A patch of leucine and valine ringed by charged side chains sets a binder a double problem: it must cover a greasy surface while accommodating charges that are costly to strip of water. The site here, on a bacterial PadR N-terminal domain-containing transcription regulator, was such a patch, mostly helical and bordered by arginines and acidic residues. The binder was a nanobody, numbered sequentially along its chain. Every structure and binding effect described was computed, and none was measured.

Target sequence: MRSTRHVADGDSLKLGHYSDPPLLVLASLASGPKHGHAMVEDIEQMCGTRLGPGTLYGAITRLEQLELIEPLPQEERRQPYRLTDLGLRVLRARLATLDRFVTAGLGRLEAL

Starting nanobody: EVQLVESGGGLVQAGGSLRLSCVASGITVSEEFLAWYRQPPGNERDWVATIVQDVEKYADSVKGRFTVSRDNAKNTLYLQMNSLEPEDTATYYCWDLFTDIWGQGTLVTVSS

Predicted structure:
């Protein structure tokens, strides 16, 4: 008989902001305009994370309010979005910060 | 350990002015996306203003009366509020997009 081991919530290590929904939505829209379902598929393919509908549309609503993304004309009951110029600038800045961290971390591993 | 601490709220008569401060720790104001929100009594939080790099954005209801700014040396975001109206009565929050961290809020009451 197999016993089940309890794993307490919080045993997993959070290492940064690369998995947060606003960043993931901005990154997905960098490859072109798309609607929410297409964003979920793209994000899963890009980094293995599958956003739930509430999390996804919460991020979309907030990013649109902040004018980092904007809606395009509706297509067959789907609402595509695109990055604004400000959204692209925010995405570039955030990715540059994350890249510095990843580069530094990998460099430390090479020195082992 | 990210913290945002708002201050500068208080009671003011219509037509008056206040300056709010949001002191950040655990993040660098110049490298993040910070915004001001407000929550009127019994209502949801509404976006007020943001500054990203050198771009300022404002909700229509505050344009021309409110000014967002930052002091990178003090790691602080400001909101200068002029020509205050009773409808500006709310708890004002500082918020960071990528960490989804909110400050505790500072209450502004504008009497008629």
């Amino acid at each position: 008989m197999r016993s089940t081991r309890h794993v307490a919530d919080g045993d997993s290590l959070k290492l940064g902001h690369y998995s947060d929904p606003p960043l993931l939505v901005l990154a997905s829209l960098a490859s072109g305009p798309k609607h929410g379902h297409a964003m979920v598929e793209d994000i899963e393919q890009m980094c293995g994370t599958r956003l739930g509908p509430g999390t996804l549309y919460g991020a979309i609503t907030r990013l649109e309010q902040l004018e980092l993304i904007e809606p395009l004309p509706q297509e067959e009951r789907r609402q595509p979005y695109r990055l604004t110029d400000l959204g692209l600038r925010v995405l570039r800045a955030r990715l540059a910060t994350l890249d510095r961290f990843v580069t530094a971390g990998l460099g430390r591993l090479e020195a082992l | 350990e990210v913290q945002l601490v708002e201050s500068g709220g208080g009671l003011v008569q219509a037509g008056g002015s206040l300056r709010l401060s949001c002191v950040a720790s655990g993040i660098t104001v110049s490298e993040e996306f910070l915004a001001w929100y407000r929550q009127p009594p019994g209502n949801e939080r509404d976006w007020v203003a943001t500054i990203v790099q050198d771009v300022e954005k404002y909700a229509d209801s505050v344009k021309g009366r409110f000014t967002v700014s930052r002091d990178n040396a003090k790691n602080t975001l400001y909101l200068q509020m002029n020509s205050l109206e009773p409808e500006d009565t709310a708890t004002y929050y500082c918020w960071d997009l990528f960490t989804d961290i909110w400050g505790q809020g500072t209450l502004v009451t504008v009497s008629s």

A script chose the swaps, all in the nanobody, and each design was built on and compared with the best so far, called the working design.

## Design 1: positions 57 and 97

The swaps p.Lys57Tyr/p.Leu97Glu made the modelled interaction much weaker. Lys57 in CDR2 had formed a salt bridge with target Glu67, and Leu97 in CDR3 had rested against target Pro22 and Leu63. No reliable pose emerged, but removing a charge pair and putting a carboxylate against hydrocarbon could each have hurt.

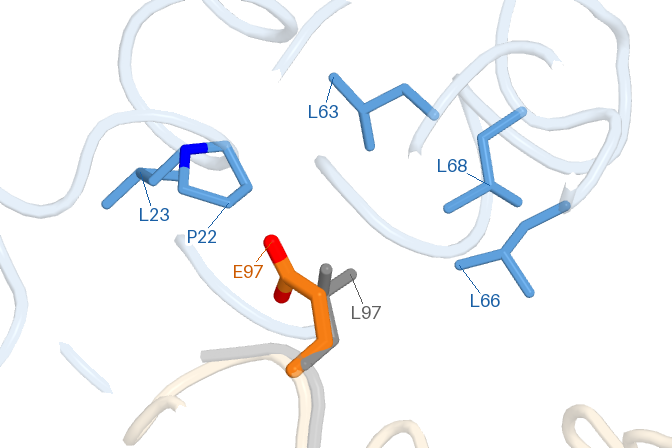
The p.Leu97Glu swap is overlaid on the earlier pose near target Pro22 and Leu63, with the old side chain gray, the new one orange and target residues blue. Only one of the repeated predictions is pictured each time, with dashes for its possible hydrogen bonds; only those that persist from model to model count as bonds in the text.

## Design 2: positions 53 and 98

Computed binding fell sharply with p.Gln53Lys/p.Phe98Asp. Phe98 in CDR3 had lain among target Leu23, Leu26, Val90 and Arg94, while Gln53 in CDR2 only grazed target Arg89. The variant could not be placed with confidence; aspartate presumably suited the oily hollow badly, and lysine may have repelled Arg89.

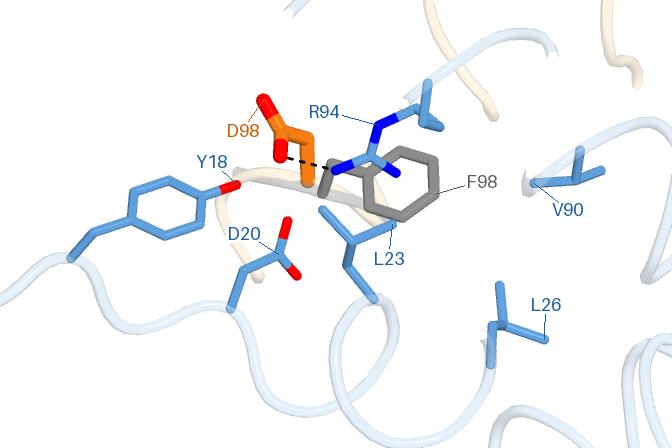
The p.Phe98Asp swap is shown with target Leu23, Leu26, Val90 and Arg94.

## Design 3: positions 33 and 100

The p.Phe33Leu/p.Asp100Trp design was a poorer predicted binder. Phe33 in CDR1 had covered target Leu66, Leu68 and Val90, whereas Asp100 in CDR3 scarcely reached target Arg62. Leucine offers less surface than a ring, but without a dependable pose the cause remained open.

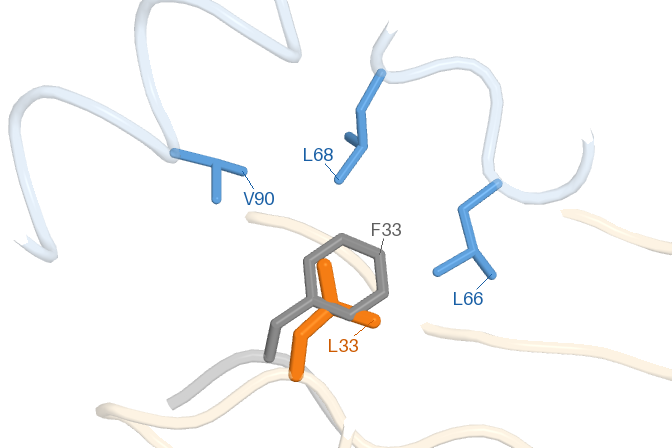
The p.Phe33Leu swap is shown with target Leu66, Leu68 and Val90.

## Design 4: positions 32 and 52

With p.Glu32Tyr/p.Val52Phe, the modelled interaction got stronger, and this became the working design. In CDR1, position 32 traded a salt bridge to target Arg94 for packing and a hydrogen bond with target Tyr18. In CDR2, Phe52 kept valine's contacts with target Leu86 and Val90 and extended to Arg89 and Ala93, plausibly burying more of the helix face.

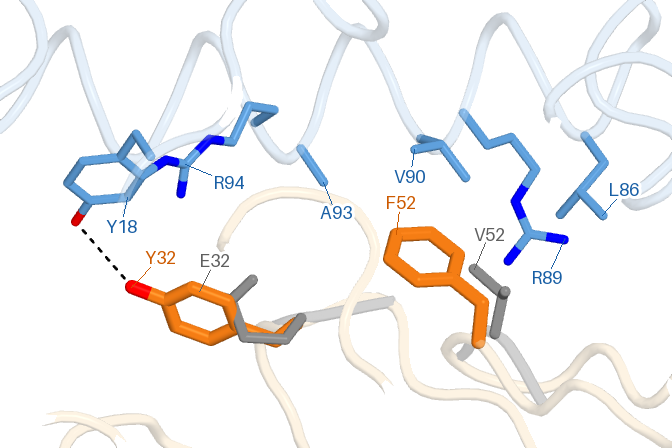
The p.Glu32Tyr/p.Val52Phe swaps are shown with target Tyr18, Arg89, Val90 and Ala93.

## Design 5: positions 32 and 99

Computed binding went up with p.Tyr32Glu/p.Thr99Ser, and both swaps were carried forward. The restored Glu32 gave up target Tyr18 and found no lasting partner. Neither did Ser99 in CDR3, where threonine had brushed target His17, Tyr18 and Ser19. Framework Trp47, Phe52 and Leu97 also lost packing on target Leu66, Leu86 and Leu63, respectively. The contacts did not explain the gain.

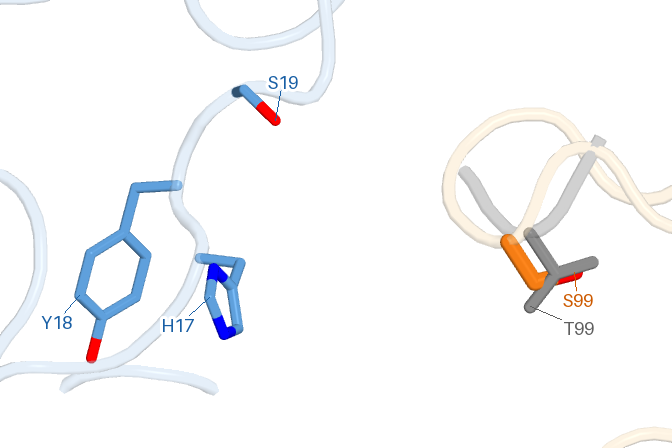
The p.Thr99Ser swap is shown with target His17, Tyr18 and Ser19.

## Design 6: positions 31 and 33

The p.Glu31Lys/p.Phe33Trp design was expected to be a far weaker binder. In CDR1, Glu31's salt bridge with target Arg100 gave way to two neighbouring positive charges. Trp33 kept phenylalanine's partners and added target Leu86, but Phe52 lost target Arg89 and Phe98 lost target Leu26. Repulsion, crowding by the larger ring, or both may have been responsible.

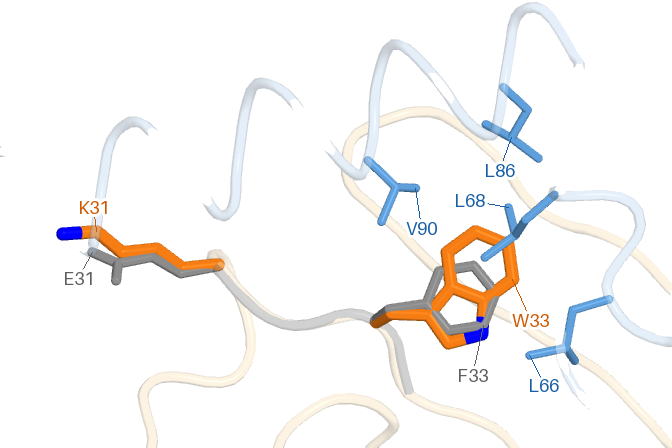
The p.Glu31Lys/p.Phe33Trp swaps are shown near target Leu66, Leu68, Leu86 and Val90, with the old binder overlaid on the new pose.

## Design 7: positions 52 and 57

After p.Phe52Tyr/p.Lys57Ile, computed binding went down steeply. Tyr52 held target Val90 but not Arg89 or Ala93. Ile57 still touched target Glu67, yet could not pair with its charge and no longer reached Leu86. The nanobody shifted, and CDR3 lost packing on target Pro22, Leu23 and Arg62, suggesting that CDR2 helped seat the whole interface.

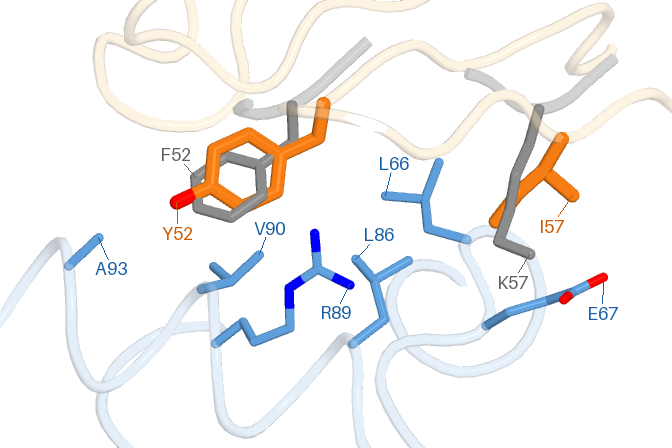
The p.Phe52Tyr/p.Lys57Ile swaps are shown with target Glu67, Leu86, Arg89 and Val90.

## Design 8: positions 52 and 98

A much poorer predicted binder came from p.Phe52Tyr/p.Phe98Asp. Asp98 formed a salt bridge with target Arg94 but abandoned Leu23, Leu26 and Val90, and Tyr52 lost target Ala93. The pose moved, taking Leu97 off target Pro22. The new charge pair apparently could not repay the lost nonpolar contact.

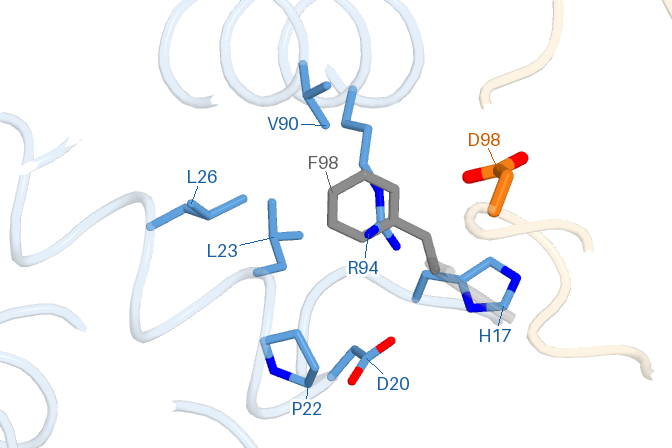
The p.Phe98Asp swap is shown with target Pro22, Leu23, Leu26 and Arg94.

## Design 9: positions 50 and 54

The modelled interaction became far weaker with p.Thr50Arg/p.Asp54Glu, both in CDR2. Where threonine had skimmed target Leu66, Arg50 packed against it, hydrogen-bonded to its backbone and paired with target Glu67. However, Glu54 lost aspartate's salt bridge to target Arg89, and Lys57 left target Leu86. The longer acid may have been misaligned, or Arg50 may have competed with Lys57.

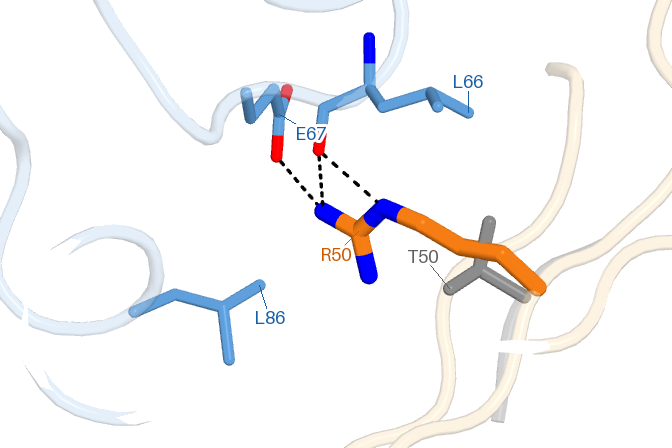
The p.Thr50Arg swap is shown with target Leu66, Glu67 and Leu86.

## Design 10: positions 33 and 97

The pair p.Phe33Val/p.Leu97Met lowered computed binding greatly. Val33 reached only target Val90. Met97 retained target Pro22 and spread onto the vacated Leu66 and Leu68, while Phe98 lost target Leu26. A flexible chain from another loop seemed an inadequate substitute for the rigid ring.

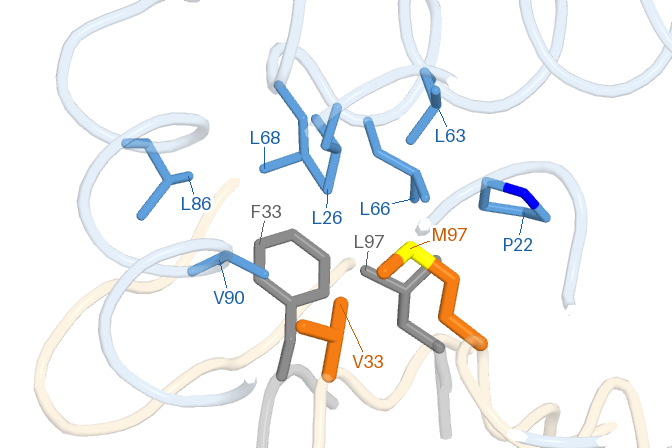
The p.Phe33Val/p.Leu97Met swaps are shown with target Pro22, Leu66, Leu68 and Val90.

## Design 11: positions 98 and 100

With p.Phe98Asp/p.Asp100Asn, the nanobody was expected to be a much weaker binder. Asp98 again paired with target Arg94 while leaving Leu23, Leu26 and Val90 uncovered. Asn100 had no persistent contact, but aspartate there had been only marginally near target Arg62, so the missing ring was the likelier cause.

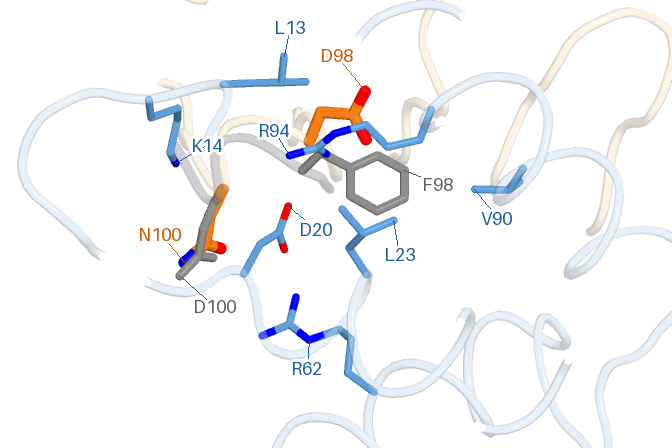
The p.Phe98Asp/p.Asp100Asn swaps are shown with target Leu23, Arg62, Val90 and Arg94.

## Design 12: positions 57 and 95

The swaps p.Lys57Asn/p.Trp95Gln weakened the modelled interaction severely. Short, neutral Asn57 lost the salt bridge with target Glu67. In CDR3, Trp95 had lain against target Arg62 and Leu66, whereas glutamine merely brushed Arg62. The pose changed, and Phe33, Leu97 and Phe98 each lost packing, as though the replaced residues had braced them.

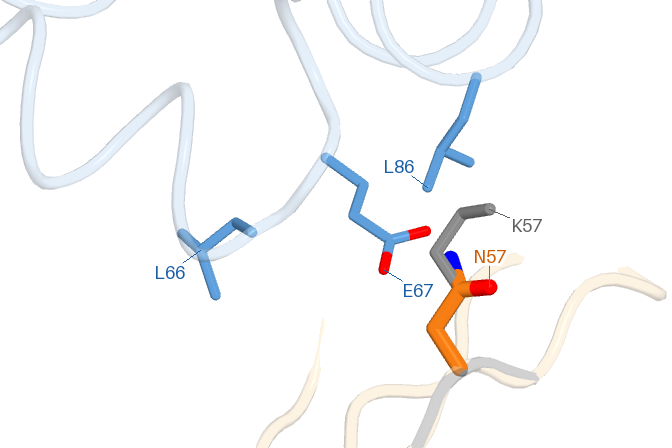
The p.Lys57Asn swap is shown with target Leu66, Glu67 and Leu86, with the old binder overlaid on the new pose.

## Design 13: positions 52 and 98

Computed binding dropped a long way with p.Phe52Ala/p.Phe98Leu. Both rings had touched target Val90, with Phe52 extending to Ala93 and Phe98 to Leu23 and Leu26. No trustworthy pose remained. Both replacements were nonpolar, which suggested that size and shape mattered as well as oiliness.

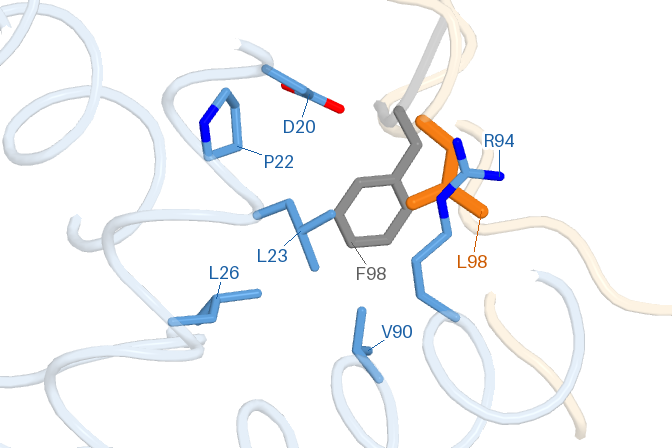
The p.Phe98Leu swap is overlaid on the earlier pose near target Leu23, Leu26, Val90 and Arg94.

## Design 14: positions 33 and 52

The p.Phe33His/p.Phe52Tyr design was a far poorer predicted binder. The phenylalanines had together covered target Leu66, Leu68, Arg89, Val90 and Ala93; the variant's placement was uncertain. Both new rings carried polar atoms, which may have lacked hydrogen-bond partners on this surface.

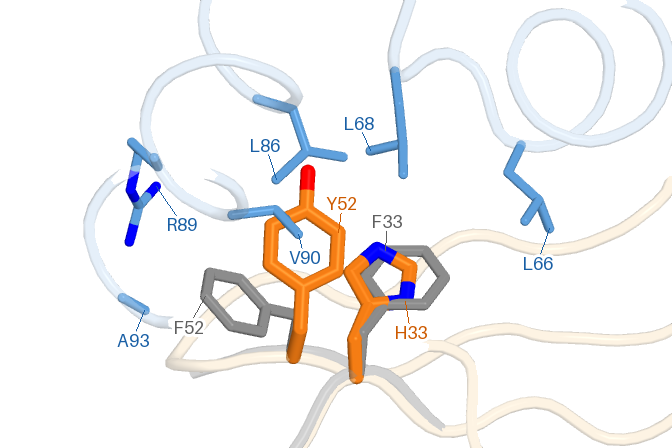
The p.Phe33His/p.Phe52Tyr swaps are overlaid on the earlier pose near target Leu66, Leu68, Val90 and Ala93.

## Design 15: positions 33 and 52

Computed binding went down with p.Phe33Val/p.Phe52Trp. Val33 again missed target Leu66 and Leu68, while Trp52 kept phenylalanine's partners and added target Leu86. Glu32 regained target Arg94, but Gln53 lost the hydrogen bond it made to target Arg89 in the working design. The decline was milder than in design 10, so tryptophan might have been tolerated, though it was never tested alone.

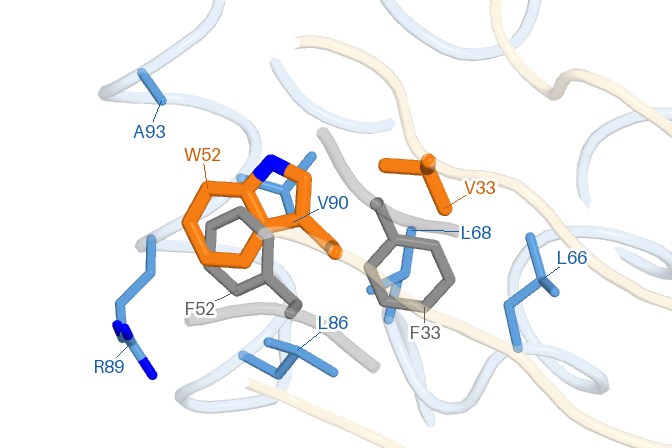
The p.Phe33Val/p.Phe52Trp swaps are shown with target Leu66, Leu68, Leu86 and Val90.

## Design 16: positions 31 and 98

The modelled interaction got weaker with p.Glu31Arg/p.Phe98Tyr. Arg31 faced target Arg100 with a like charge in place of a salt bridge. Tyr98 kept only target Arg94, perhaps because its hydroxyl was unwelcome among Leu23, Leu26 and Val90. Either change could account for the loss.

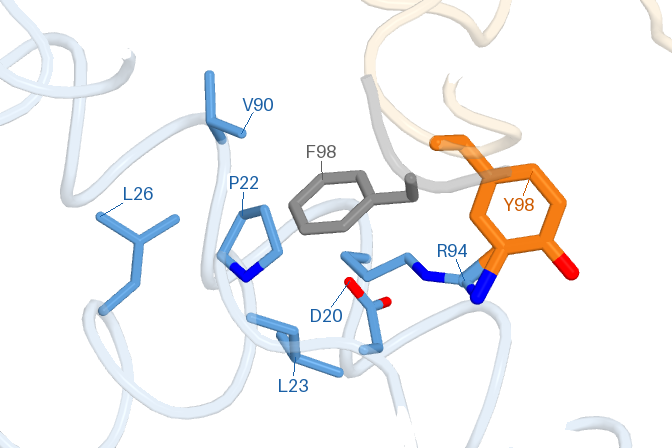
The p.Phe98Tyr swap is shown with target Leu23, Leu26, Val90 and Arg94.

## Design 17: positions 33 and 57

A much weaker binder was expected from p.Phe33Ile/p.Lys57Asn. Like valine, Ile33 touched only target Val90, and Asn57 hardly reached target Glu67 or Leu86. Framework Tyr37 gained a hydrogen bond to target Gln65 and Thr50 settled against target Leu66, apparently too little to replace the ring and the salt bridge.

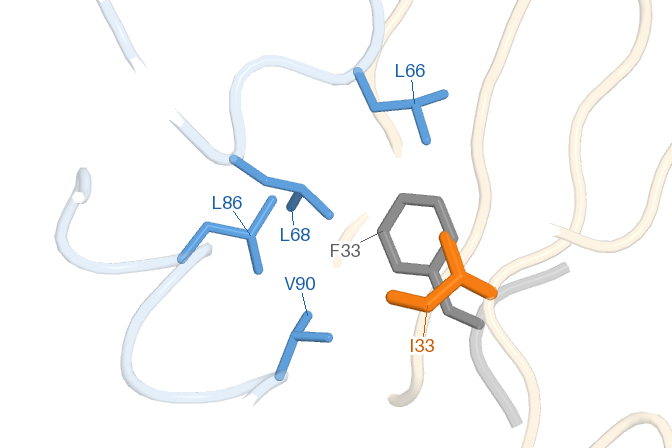
The p.Phe33Ile swap is shown with target Leu66, Leu68 and Val90.

## Design 18: positions 33 and 100

The swaps p.Phe33Gln/p.Asp100Thr brought a large fall in computed binding. Gln33 kept target Leu68 and Val90 but lost Leu66, which Trp47 and Thr50 then touched. Thr100 gave up only a faint contact with target Arg62, so a polar amide on the nonpolar patch was the more probable liability.

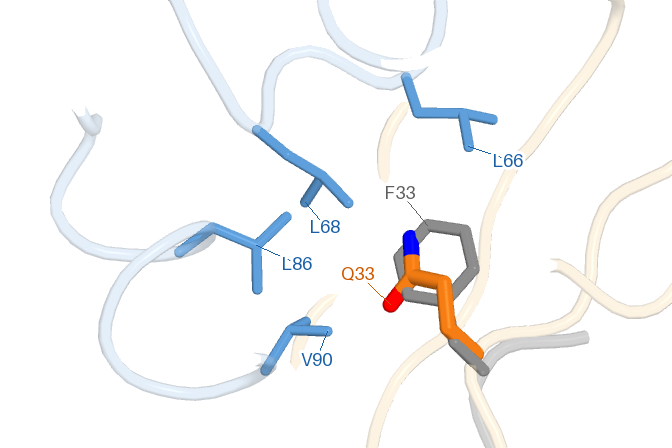
The p.Phe33Gln swap is shown with target Leu66, Leu68 and Val90.

## Design 19: positions 53 and 98

With p.Gln53Tyr/p.Phe98Leu, the modelled interaction was much weaker. Tyr53 lost glutamine's hydrogen bond to target Arg89. Leu98 touched target Arg94 but not Leu23, Leu26 or Val90, and was probably too short to fill the hollow. Added packing by Trp47 and Phe52 did not compensate.

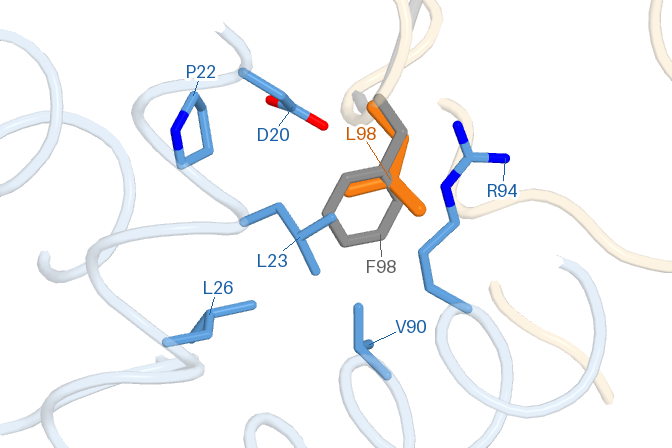
The p.Phe98Leu swap is shown with target Leu23, Leu26, Val90 and Arg94.

## What the site favored

Design 5 was the best overall. It differed from the start by p.Val52Phe/p.Thr99Ser and was a far better predicted binder, although its modelled interface was only moderately certain.

Final nanobody: EVQLVESGGGLVQAGGSLRLSCVASGITVSEEFLAWYRQPPGNERDWVATIFQDVEKYADSVKGRFTVSRDNAKNTLYLQMNSLEPEDTATYYCWDLFSDIWGQGTLVTVSS

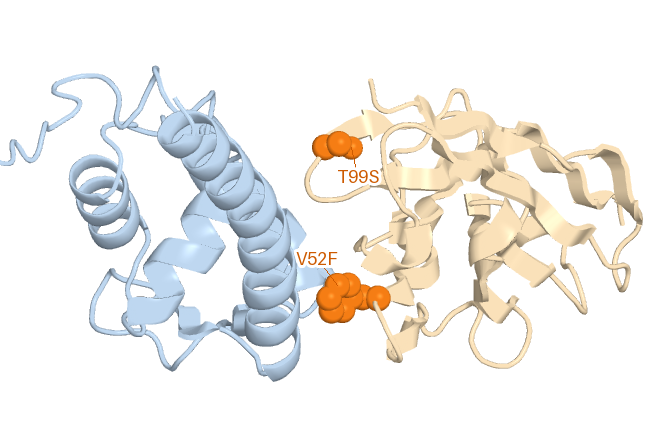
The final complex is shown with the target pale blue, the binder pale orange and the side chains changed from the start as orange spheres.

The predictions favored phenylalanines at nanobody positions 33, 52 and 98, gathered around target Val90. Phe33 also covered target Leu66 and Leu68, Phe52 reached Arg89 and Ala93, and Phe98 met Leu23, Leu26 and Arg94. The nanobody's Val55, Trp95 and Leu97 extended this nonpolar cover to target Leu86, Leu66 and Pro22, respectively.

At the rim, the predictions favored complementary partners: Glu31 for target Arg100, Gln53 and Asp54 for target Arg89, and Lys57 for target Glu67. Because swaps came in pairs, each residue's share remained an inference. The changes to avoid, on this computed evidence, were shrinking the central rings or making them polar, placing positive charge beside target Arg100, and trading hydrophobic packing for a new salt bridge.